The starting design is a 65-residue minibinder that sits against a largely helical patch of DecR, a DNA-binding transcriptional activator from Bacteroidota. All structures and binding effects described here are computed by a predictive model, not measured in a laboratory.

Target sequence: MTEDLDKKILNLLQKNAKLTIKELAETLEMSTTPVFERIKRLEREGVIKGYVAIIDQEKVGRGQTVFVNIKMPVYTAENIALFEDQIREMPQVLECYHLAGPIDYQLKVVVENIKEYDRFLLEISKIRNVNIESSVIVLHDVKQQTAITL

Starting design: SNKNKPGMMRIDEVLEHISDLNITEIIEFAEFLKEHGYEFDPDEGMDIKEEDFKALLKEFRELKQ

Co-folded model of the target and the binder:
């Protein structure tokens, strides 16, 4: 019962985090205290990492998504730390994954247009010991989902 | 009820007053309470008289308008 209840709470919150404790409790047919305590535990344990708004990229003028594949020829702890620290400071980079396989990193980059993307590439080119292996332009979004159904 | 500890509200008593808030609003209220010198213990509640809690909650709700 307890693990199933955690999943139900997570499913509800992933769909609408503006649900009140009362609304959650009513849906789950529980009193409010155990619901609140479970949510606090899920937050404390890092199962719930936070609460954020989800916005439409095109409506805020950031409609161009590009996936950038990066190769790091000299793989040292210093080069890794320098690259990853610089990536963390770039607001156009929404995601950066360290990969196993033929490329070392993949970035998800959002920009307004191709001119802004070109300027972003110049910023990347200033980072030592990384090569841009390829860029893959997103033509349109087919599915973007934050919820992990449990 | 937490009637064995004068000036103490249990977590279930706190939740009776704020169950109409979502989690982010509760976090905001917790910060508001901290600014006024009150913290609650998720396991035991708050060292506060209910009347004082209600007054602070009323003030908090008015600020959010």
């Amino acid at each position: 019962m307890t693990e199933d209840l955690d999943k139900k709470i997570l499913n509800l919150l992933q769909k609408n985090a503006k649900l009140t404790i009362k609304e959650l409790a009513e849906t789950l047919e529980m009193s409010t205290t155990p619901v609140f305590e479970r949510i606090k535990r899920l937050e404390r344990e890092g199962v719930i990492k936070g609460y954020v708004a989800i916005i439409d990229q095109e409506k805020v003028g950031r409609g161009q998504t590009v996936f950038v594949n990066i190769k790091m020829p000299v793989y040292t702890a210093e080069n890794i730390a320098l690259f990853e620290d610089q990536i963390r400071e770039m607001p156009q980079v929404l995601e950066c994954y360290h990969l196993a396989g033929p490329i070392d990193y993949q970035l998800k980059v959002v920009v307004e247009n191709i001119k802004e993307y070109d300027r972003f590439l110049l910023e990347i080119s200033k980072i030592r010991n990384v090569n841009i292996e390829s860029s893959v332009i997103v033509l349109h979004d087919v599915k973007q989902q934050t919820a992990i159904t449990l | 009820s937490n009637k064995n500890k004068p000036g103490m509200m249990r977590i279930d008593e706190v939740l009776e007053h704020i169950s109409d808030l979502n989690i982010t609003e509760i976090i905001e209220f917790a910060e508001f309470l901290k600014e006024h010198g009150y913290e609650f213990d998720p396991d035991e509640g708050m060292d506060i008289k209910e009347e004082d809690f209600k007054a602070l909650l009323k003030e908090f709700r008015e600020l959010k308008q």

The binder's first helix lays Ile11 against target Phe36, and Leu15 against target Thr33 and Phe36. In the following loop, Ser19 and Leu21 form backbone-to-backbone hydrogen bonds with target Lys22 and Ile21, respectively, while Asn22 touches target Lys18. From the second helix, Ile23 meets the target's Ile21, Ile39 and Tyr51, Thr24 its Tyr51, and Ile26 its Ile21 and Phe36. Each trial alters the working design, meaning the best binder so far, and only improvements are carried forward.

## Trial 1: positions 15 and 26

Swapping leucine 15 to tryptophan and isoleucine 26 to serine is predicted to be severely damaging. Both original residues touch target Phe36, and the variant has no reliable placement. Tryptophan may crowd the interface while serine removes nonpolar surface, but their effects cannot be separated.

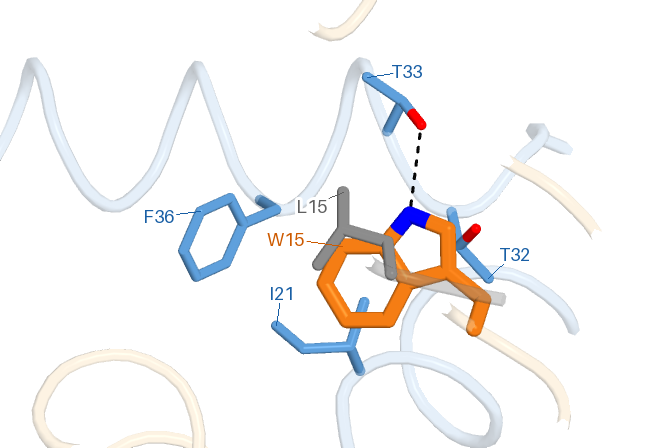
Leucine 15 to tryptophan, with the old side chain gray, the new one orange, and target Ile21, Thr32, Thr33 and Phe36 blue. The close-ups each come from a single predicted structure, whose polar contacts are dashed; the text goes by what most predictions agree on, which may be fewer bonds.

## Trial 2: position 21

Leucine 21 to valine is far inferior by the score. This loop residue originally bonds to target Ile21 through its backbone, and with valine the binding mode becomes uncertain. Valine branches close to the main chain and may disfavor the required loop shape.

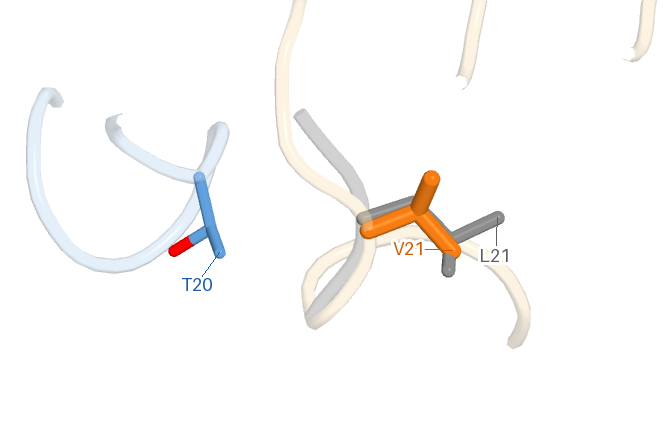
Leucine 21 to valine, beside target Thr20.

## Trial 3: positions 21 and 22

Changing leucine 21 to glutamine and asparagine 22 to glutamine is computed to be highly unfavorable. The loop's contacts with target Ile21 and Lys18 give way to an ill-defined arrangement, for which either swap could be responsible.

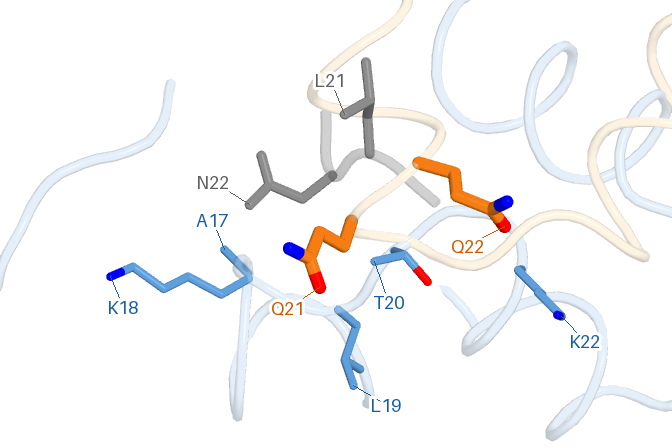
Leucine 21 and asparagine 22 to glutamine, overlaid on the earlier pose near target Lys18, Thr20 and Lys22.

## Trial 4: positions 20 and 23

With aspartate 20 to leucine and isoleucine 23 to asparagine, the variant is expected to be a weaker binder. It cannot be positioned with confidence. Asp20 only grazes target Thr20, whereas Ile23 sits among target Ile21, Ile39 and Tyr51, so a polar amide in that hydrophobic patch is the likelier cause.

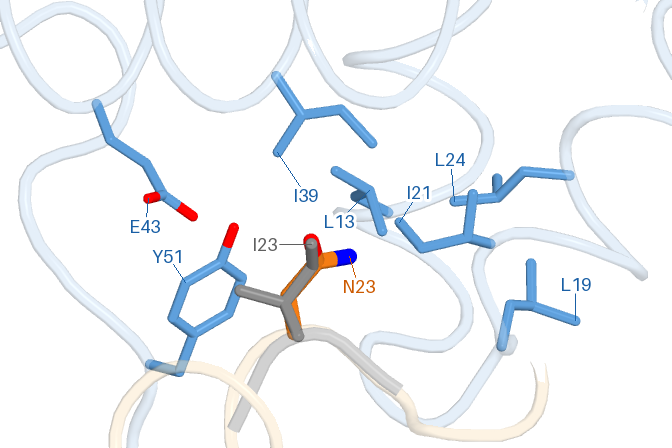
Isoleucine 23 to asparagine, among target Ile21, Ile39 and Tyr51.

## Trial 5: positions 11 and 43

Pairing isoleucine 11 to leucine with aspartate 43 to phenylalanine is predicted to be advantageous. Leu11 retains contact with target Phe36 and also reaches Thr33 and Glu37. Where Asp43 had no consistent partner, Phe43 lies against target Lys40 and Arg44, whose long side chains can support an aromatic ring. Binder Ile23 and Pro42 also gain contact with target Phe36. Either swap may contribute, and both enter the working design.

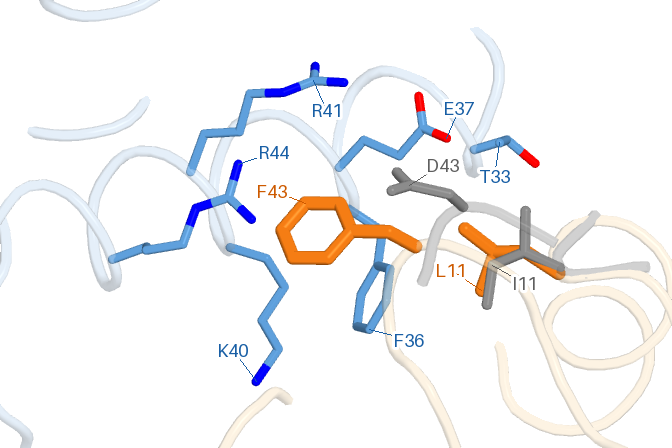
Isoleucine 11 to leucine and aspartate 43 to phenylalanine, with target Thr33, Phe36, Glu37, Lys40 and Arg44.

## Trial 6: positions 22 and 43

Asparagine 22 to glutamine, together with phenylalanine 43 to aspartate, is far inferior by the score. No dependable pose replaces the one touching target Lys18, Lys40 and Arg44. Losing the ring may hurt, but the starting design docks with Asp43, so suspicion also falls on the longer amide at 22.

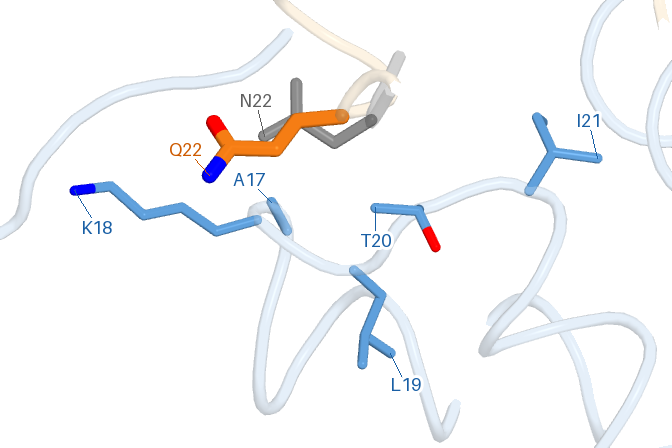
Asparagine 22 to glutamine, near target Lys18, Leu19 and Thr20.

## Trial 7: positions 22 and 43

Swapping asparagine 22 to serine and phenylalanine 43 to tyrosine is predicted to be tolerated. Serine preserves the contact with target Lys18, while tyrosine trades packing against target Lys40 and Arg44 for a hydrogen bond to Arg44. With no clear gain, neither is kept.

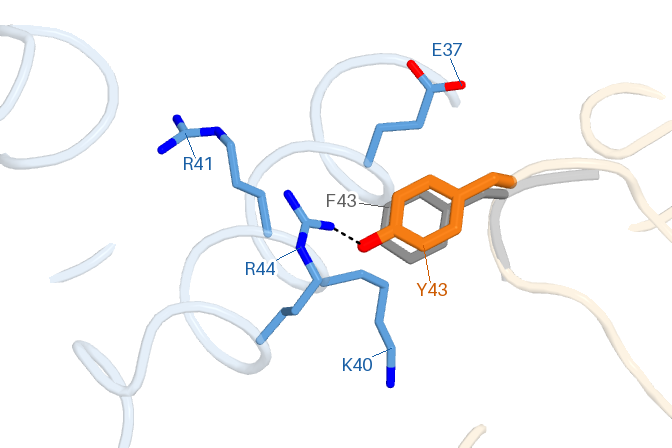
Phenylalanine 43 to tyrosine, with target Glu37, Lys40, Arg41 and Arg44.

## Trial 8: position 11

Leucine 11 to glycine is computed to be unfavorable. Removing the side chain ends its contacts with target Thr33, Phe36 and Glu37, and glycine may also loosen the helix. Binder Phe40, Pro42 and Phe43 lose contact with target Phe36, Lys40 and Arg44, respectively. New contacts, from Leu15 to target Thr32 and Phe43 to target Phe36, apparently do not compensate.

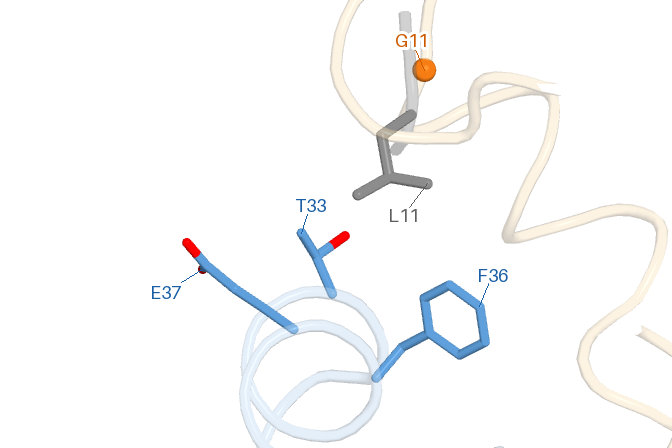
Leucine 11 to glycine, opposite target Thr33, Phe36 and Glu37.

## Trial 9: positions 21 and 22

A variant combining leucine 21 to histidine and asparagine 22 to valine is expected to be a much weaker binder. Its position is too uncertain to assign the former contacts with target Ile21 and Lys18. Disturbed loop geometry is again plausible, though neither swap is isolated.

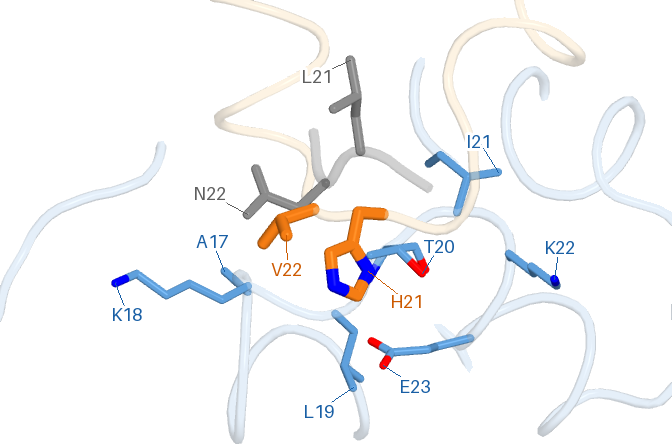
Leucine 21 to histidine and asparagine 22 to valine, overlaid on the earlier pose near target Lys18, Thr20 and Ile21.

## Trial 10: position 64

Lysine 64 to arginine is superior by the score and joins the working design. Neither residue, at the end of the third helix, makes lasting contact with the target, so the interface does not explain the gain.

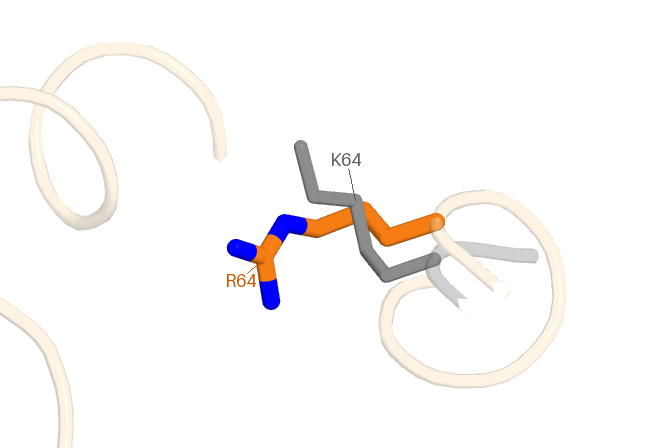
Lysine 64 to arginine, with no target residue near enough to show.

## Trial 11: position 22

Changing asparagine 22 to phenylalanine is predicted to be strongly damaging. The ring extends contact from target Lys18 to Leu19 and Thr20, and binder Ile23 gains a backbone hydrogen bond with target Leu19. However, binder Ser19 and Leu21 lose their backbone bonds to target Ile21, and Ile23 leaves target Phe36. The bulky ring seems to pull the loop out of register.

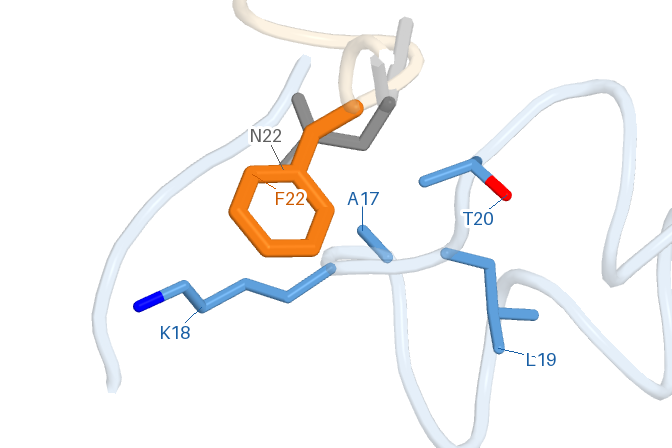
Asparagine 22 to phenylalanine, beside target Lys18, Leu19 and Thr20.

## Trial 12: position 19

Serine 19 to glutamine is computed to be roughly neutral and is not retained. Glutamine adds a contact with target Thr32, while the hydrogen bonds to target Ile21 and Lys22 persist. These bonds use the backbone, which probably explains the tolerance.

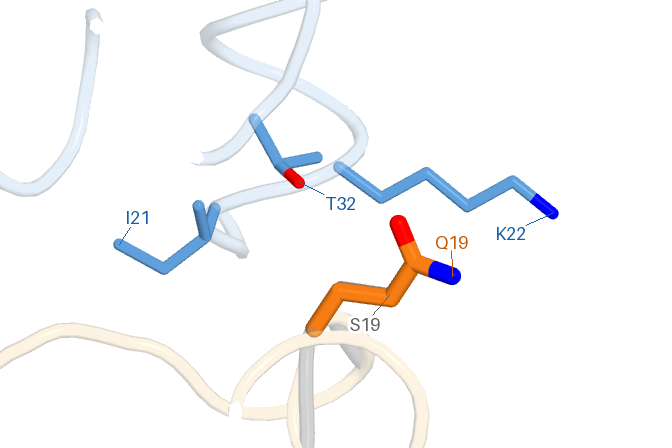
Serine 19 to glutamine, with target Ile21, Lys22 and Thr32.

## Trial 13: position 15

With leucine 15 to glutamine, the design is expected to be a far weaker binder. Leucine covers target Thr33 and Phe36, whereas the variant finds no convincing placement. Because the side chains are similar in size, lost hydrophobic character is the likely reason.

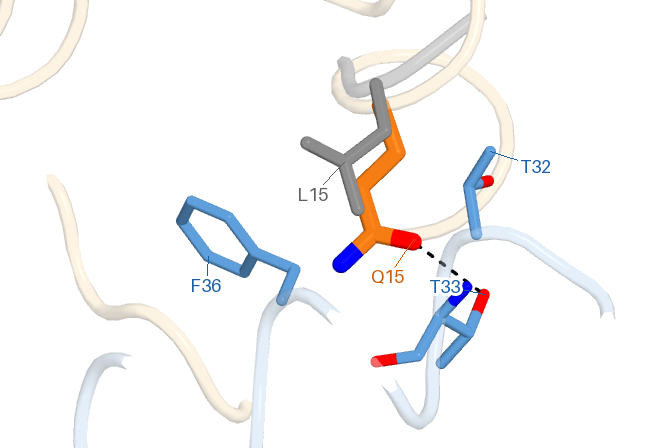
Leucine 15 to glutamine, facing target Thr32, Thr33 and Phe36.

## Trial 14: positions 8 and 15

The combination of methionine 8 to phenylalanine and leucine 15 to methionine is computed to be favorable. Position 8, on a strand, has no stable target contact before or after. Met15, nonpolar and flexible, keeps target Thr33 and Phe36 and also reaches target Ile21. Binder Asp12 and Ser19 gain contact with target Thr33 and Thr32, respectively. These changes point toward Met15 without excluding a role for Phe8, and both are carried forward.

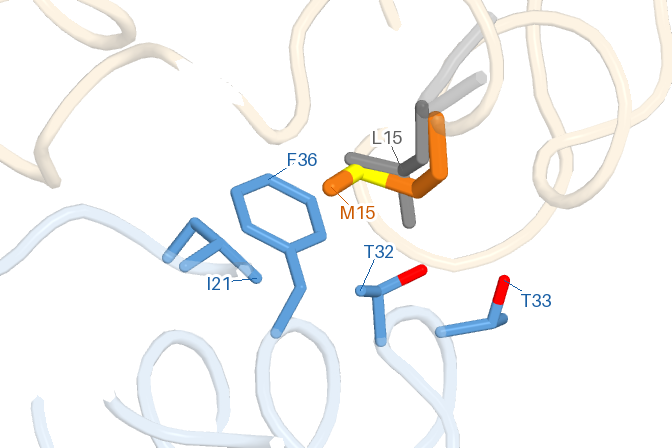
Leucine 15 to methionine, with target Ile21, Thr32, Thr33 and Phe36.

## Trial 15: positions 20 and 43

Aspartate 20 to leucine plus phenylalanine 43 to glutamine is markedly inferior by the score. Position 20 stays at the fringe of the interface. Phe43 rests against target Lys40, Arg41 and Arg44, but glutamine merely brushes target Glu37 and Arg44, suggesting that the missing ring is the main cost.

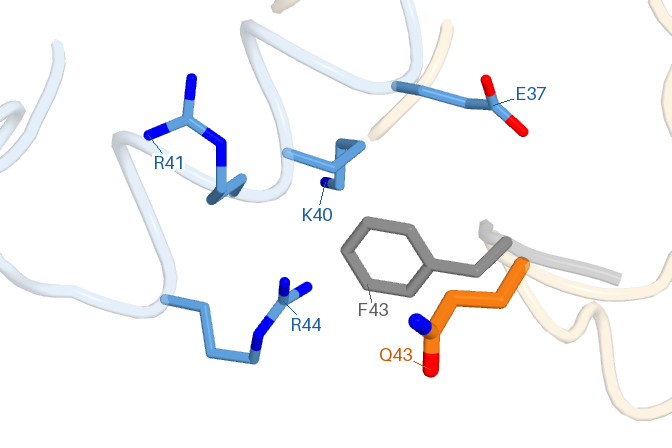
Phenylalanine 43 to glutamine, near target Glu37, Lys40, Arg41 and Arg44.

## Trial 16: positions 19, 27 and 60

Together, serine 19 to alanine, isoleucine 27 to aspartate and phenylalanine 60 to tryptophan are predicted to be advantageous. Ala19 preserves the loop's backbone bonds and its contact with target Thr32. In the second helix, position 27 exchanges packing against target Tyr51 for a salt bridge with target Lys40, although the target's negatively charged Glu43 lies close by. Position 60, in the third helix, remains without a regular partner. The salt bridge may explain the gain but is not tested alone. All three swaps enter the working design.

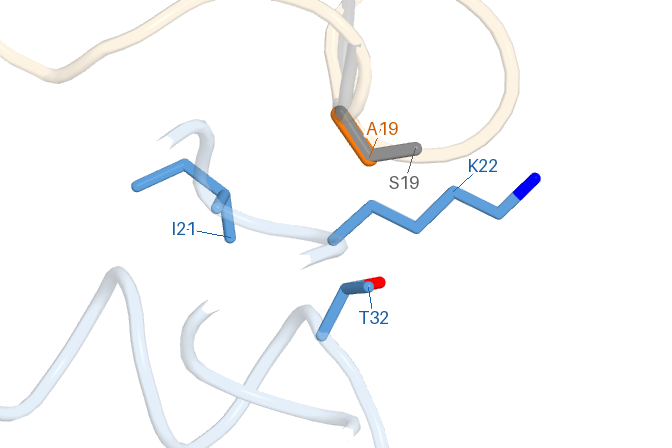
Serine 19 to alanine, beside target Ile21, Lys22 and Thr32.

## Trial 17: positions 5 and 10

Lysine 5 to glycine and arginine 10 to lysine leave the score essentially unchanged. These loop and strand positions do not consistently engage the target in either form. Although binder Asp12 gains a hydrogen bond to target Thr33, the swaps are not kept.

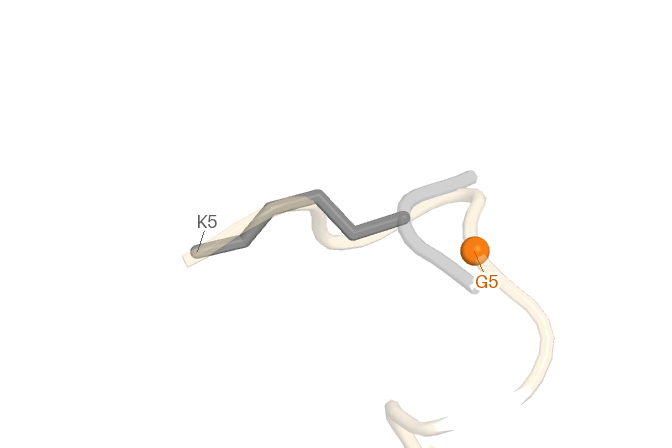
Lysine 5 to glycine, with no target residue close enough to draw.

## Trial 18: positions 22 and 43

Changing asparagine 22 to threonine and phenylalanine 43 to tryptophan is predicted to be tolerated, without improvement. Threonine touches target Leu19 and Thr20 as well as Lys18. Tryptophan holds target Lys40 and Arg44 but gives up Glu37 and Arg41, and binder Met15 loses target Ile21. Gains and losses may cancel, and the working design stands.

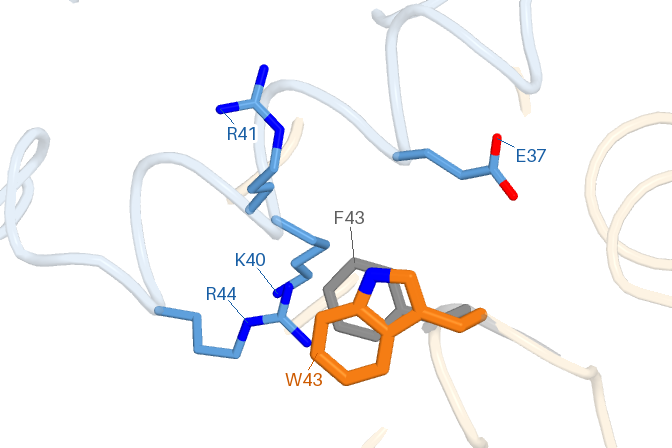
Phenylalanine 43 to tryptophan, with target Glu37, Lys40, Arg41 and Arg44.

## Trial 19: positions 22 and 26

Asparagine 22 to isoleucine with isoleucine 26 to phenylalanine is computed to be unfavorable. Ile22 spreads from target Lys18 onto Leu19 and Thr20, as the tolerated threonine does. Phe26 keeps target Phe36 but exchanges target Ile21 for Lys40, while binder Ile23 picks up target Ile21. The ring may fit this hydrophobic patch less well, though either swap could be responsible.

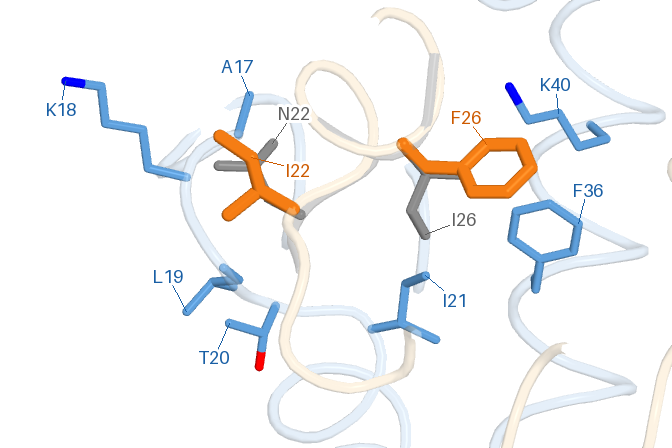
Asparagine 22 to isoleucine and isoleucine 26 to phenylalanine, with target Lys18, Ile21, Phe36 and Lys40.

## What the predictions favor

The best design overall is that of trial 16, far superior to the start by the score and with a confidently predicted interface. It carries Phe8, Leu11, Met15, Ala19, Asp27, Phe43, Trp60 and Arg64.

Final design: SNKNKPGFMRLDEVMEHIADLNITEIDEFAEFLKEHGYEFDPFEGMDIKEEDFKALLKEWRELRQ

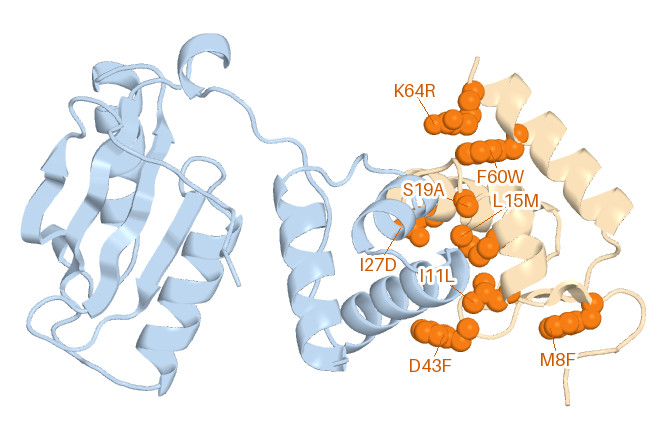
The final complex, with the target pale blue, the binder pale orange, and side chains that differ from the start as orange spheres.

The predictions favor a binder that covers target Phe36 and nearby Ile21, Thr33, Ile39 and Tyr51 with medium-sized nonpolar side chains: leucine at 11, methionine at 15, and isoleucine at 23 and 26. Glycine at 11 and glutamine at 15 are disfavored individually. Trp15, Asn23, Ser26 and Phe26 are also best avoided, although each is tested only alongside another swap.

The binder's connecting loop should keep its backbone paired with target Ile21 and Lys22. Binder position 19 accepts serine, alanine or glutamine, whereas every variant replacing Leu21 scores far lower. Position 22 suits a small polar residue such as asparagine, serine or threonine, and variants with longer or hydrophobic side chains there all fare worse.

Finally, the predictions favor an aromatic ring at binder position 43, over aspartate or glutamine, to lie against target Lys40 and Arg44. Aspartate at 27 may add charge pairing with the same lysine, beside the hydrophobic patch and backbone bonds that appear to carry the interface.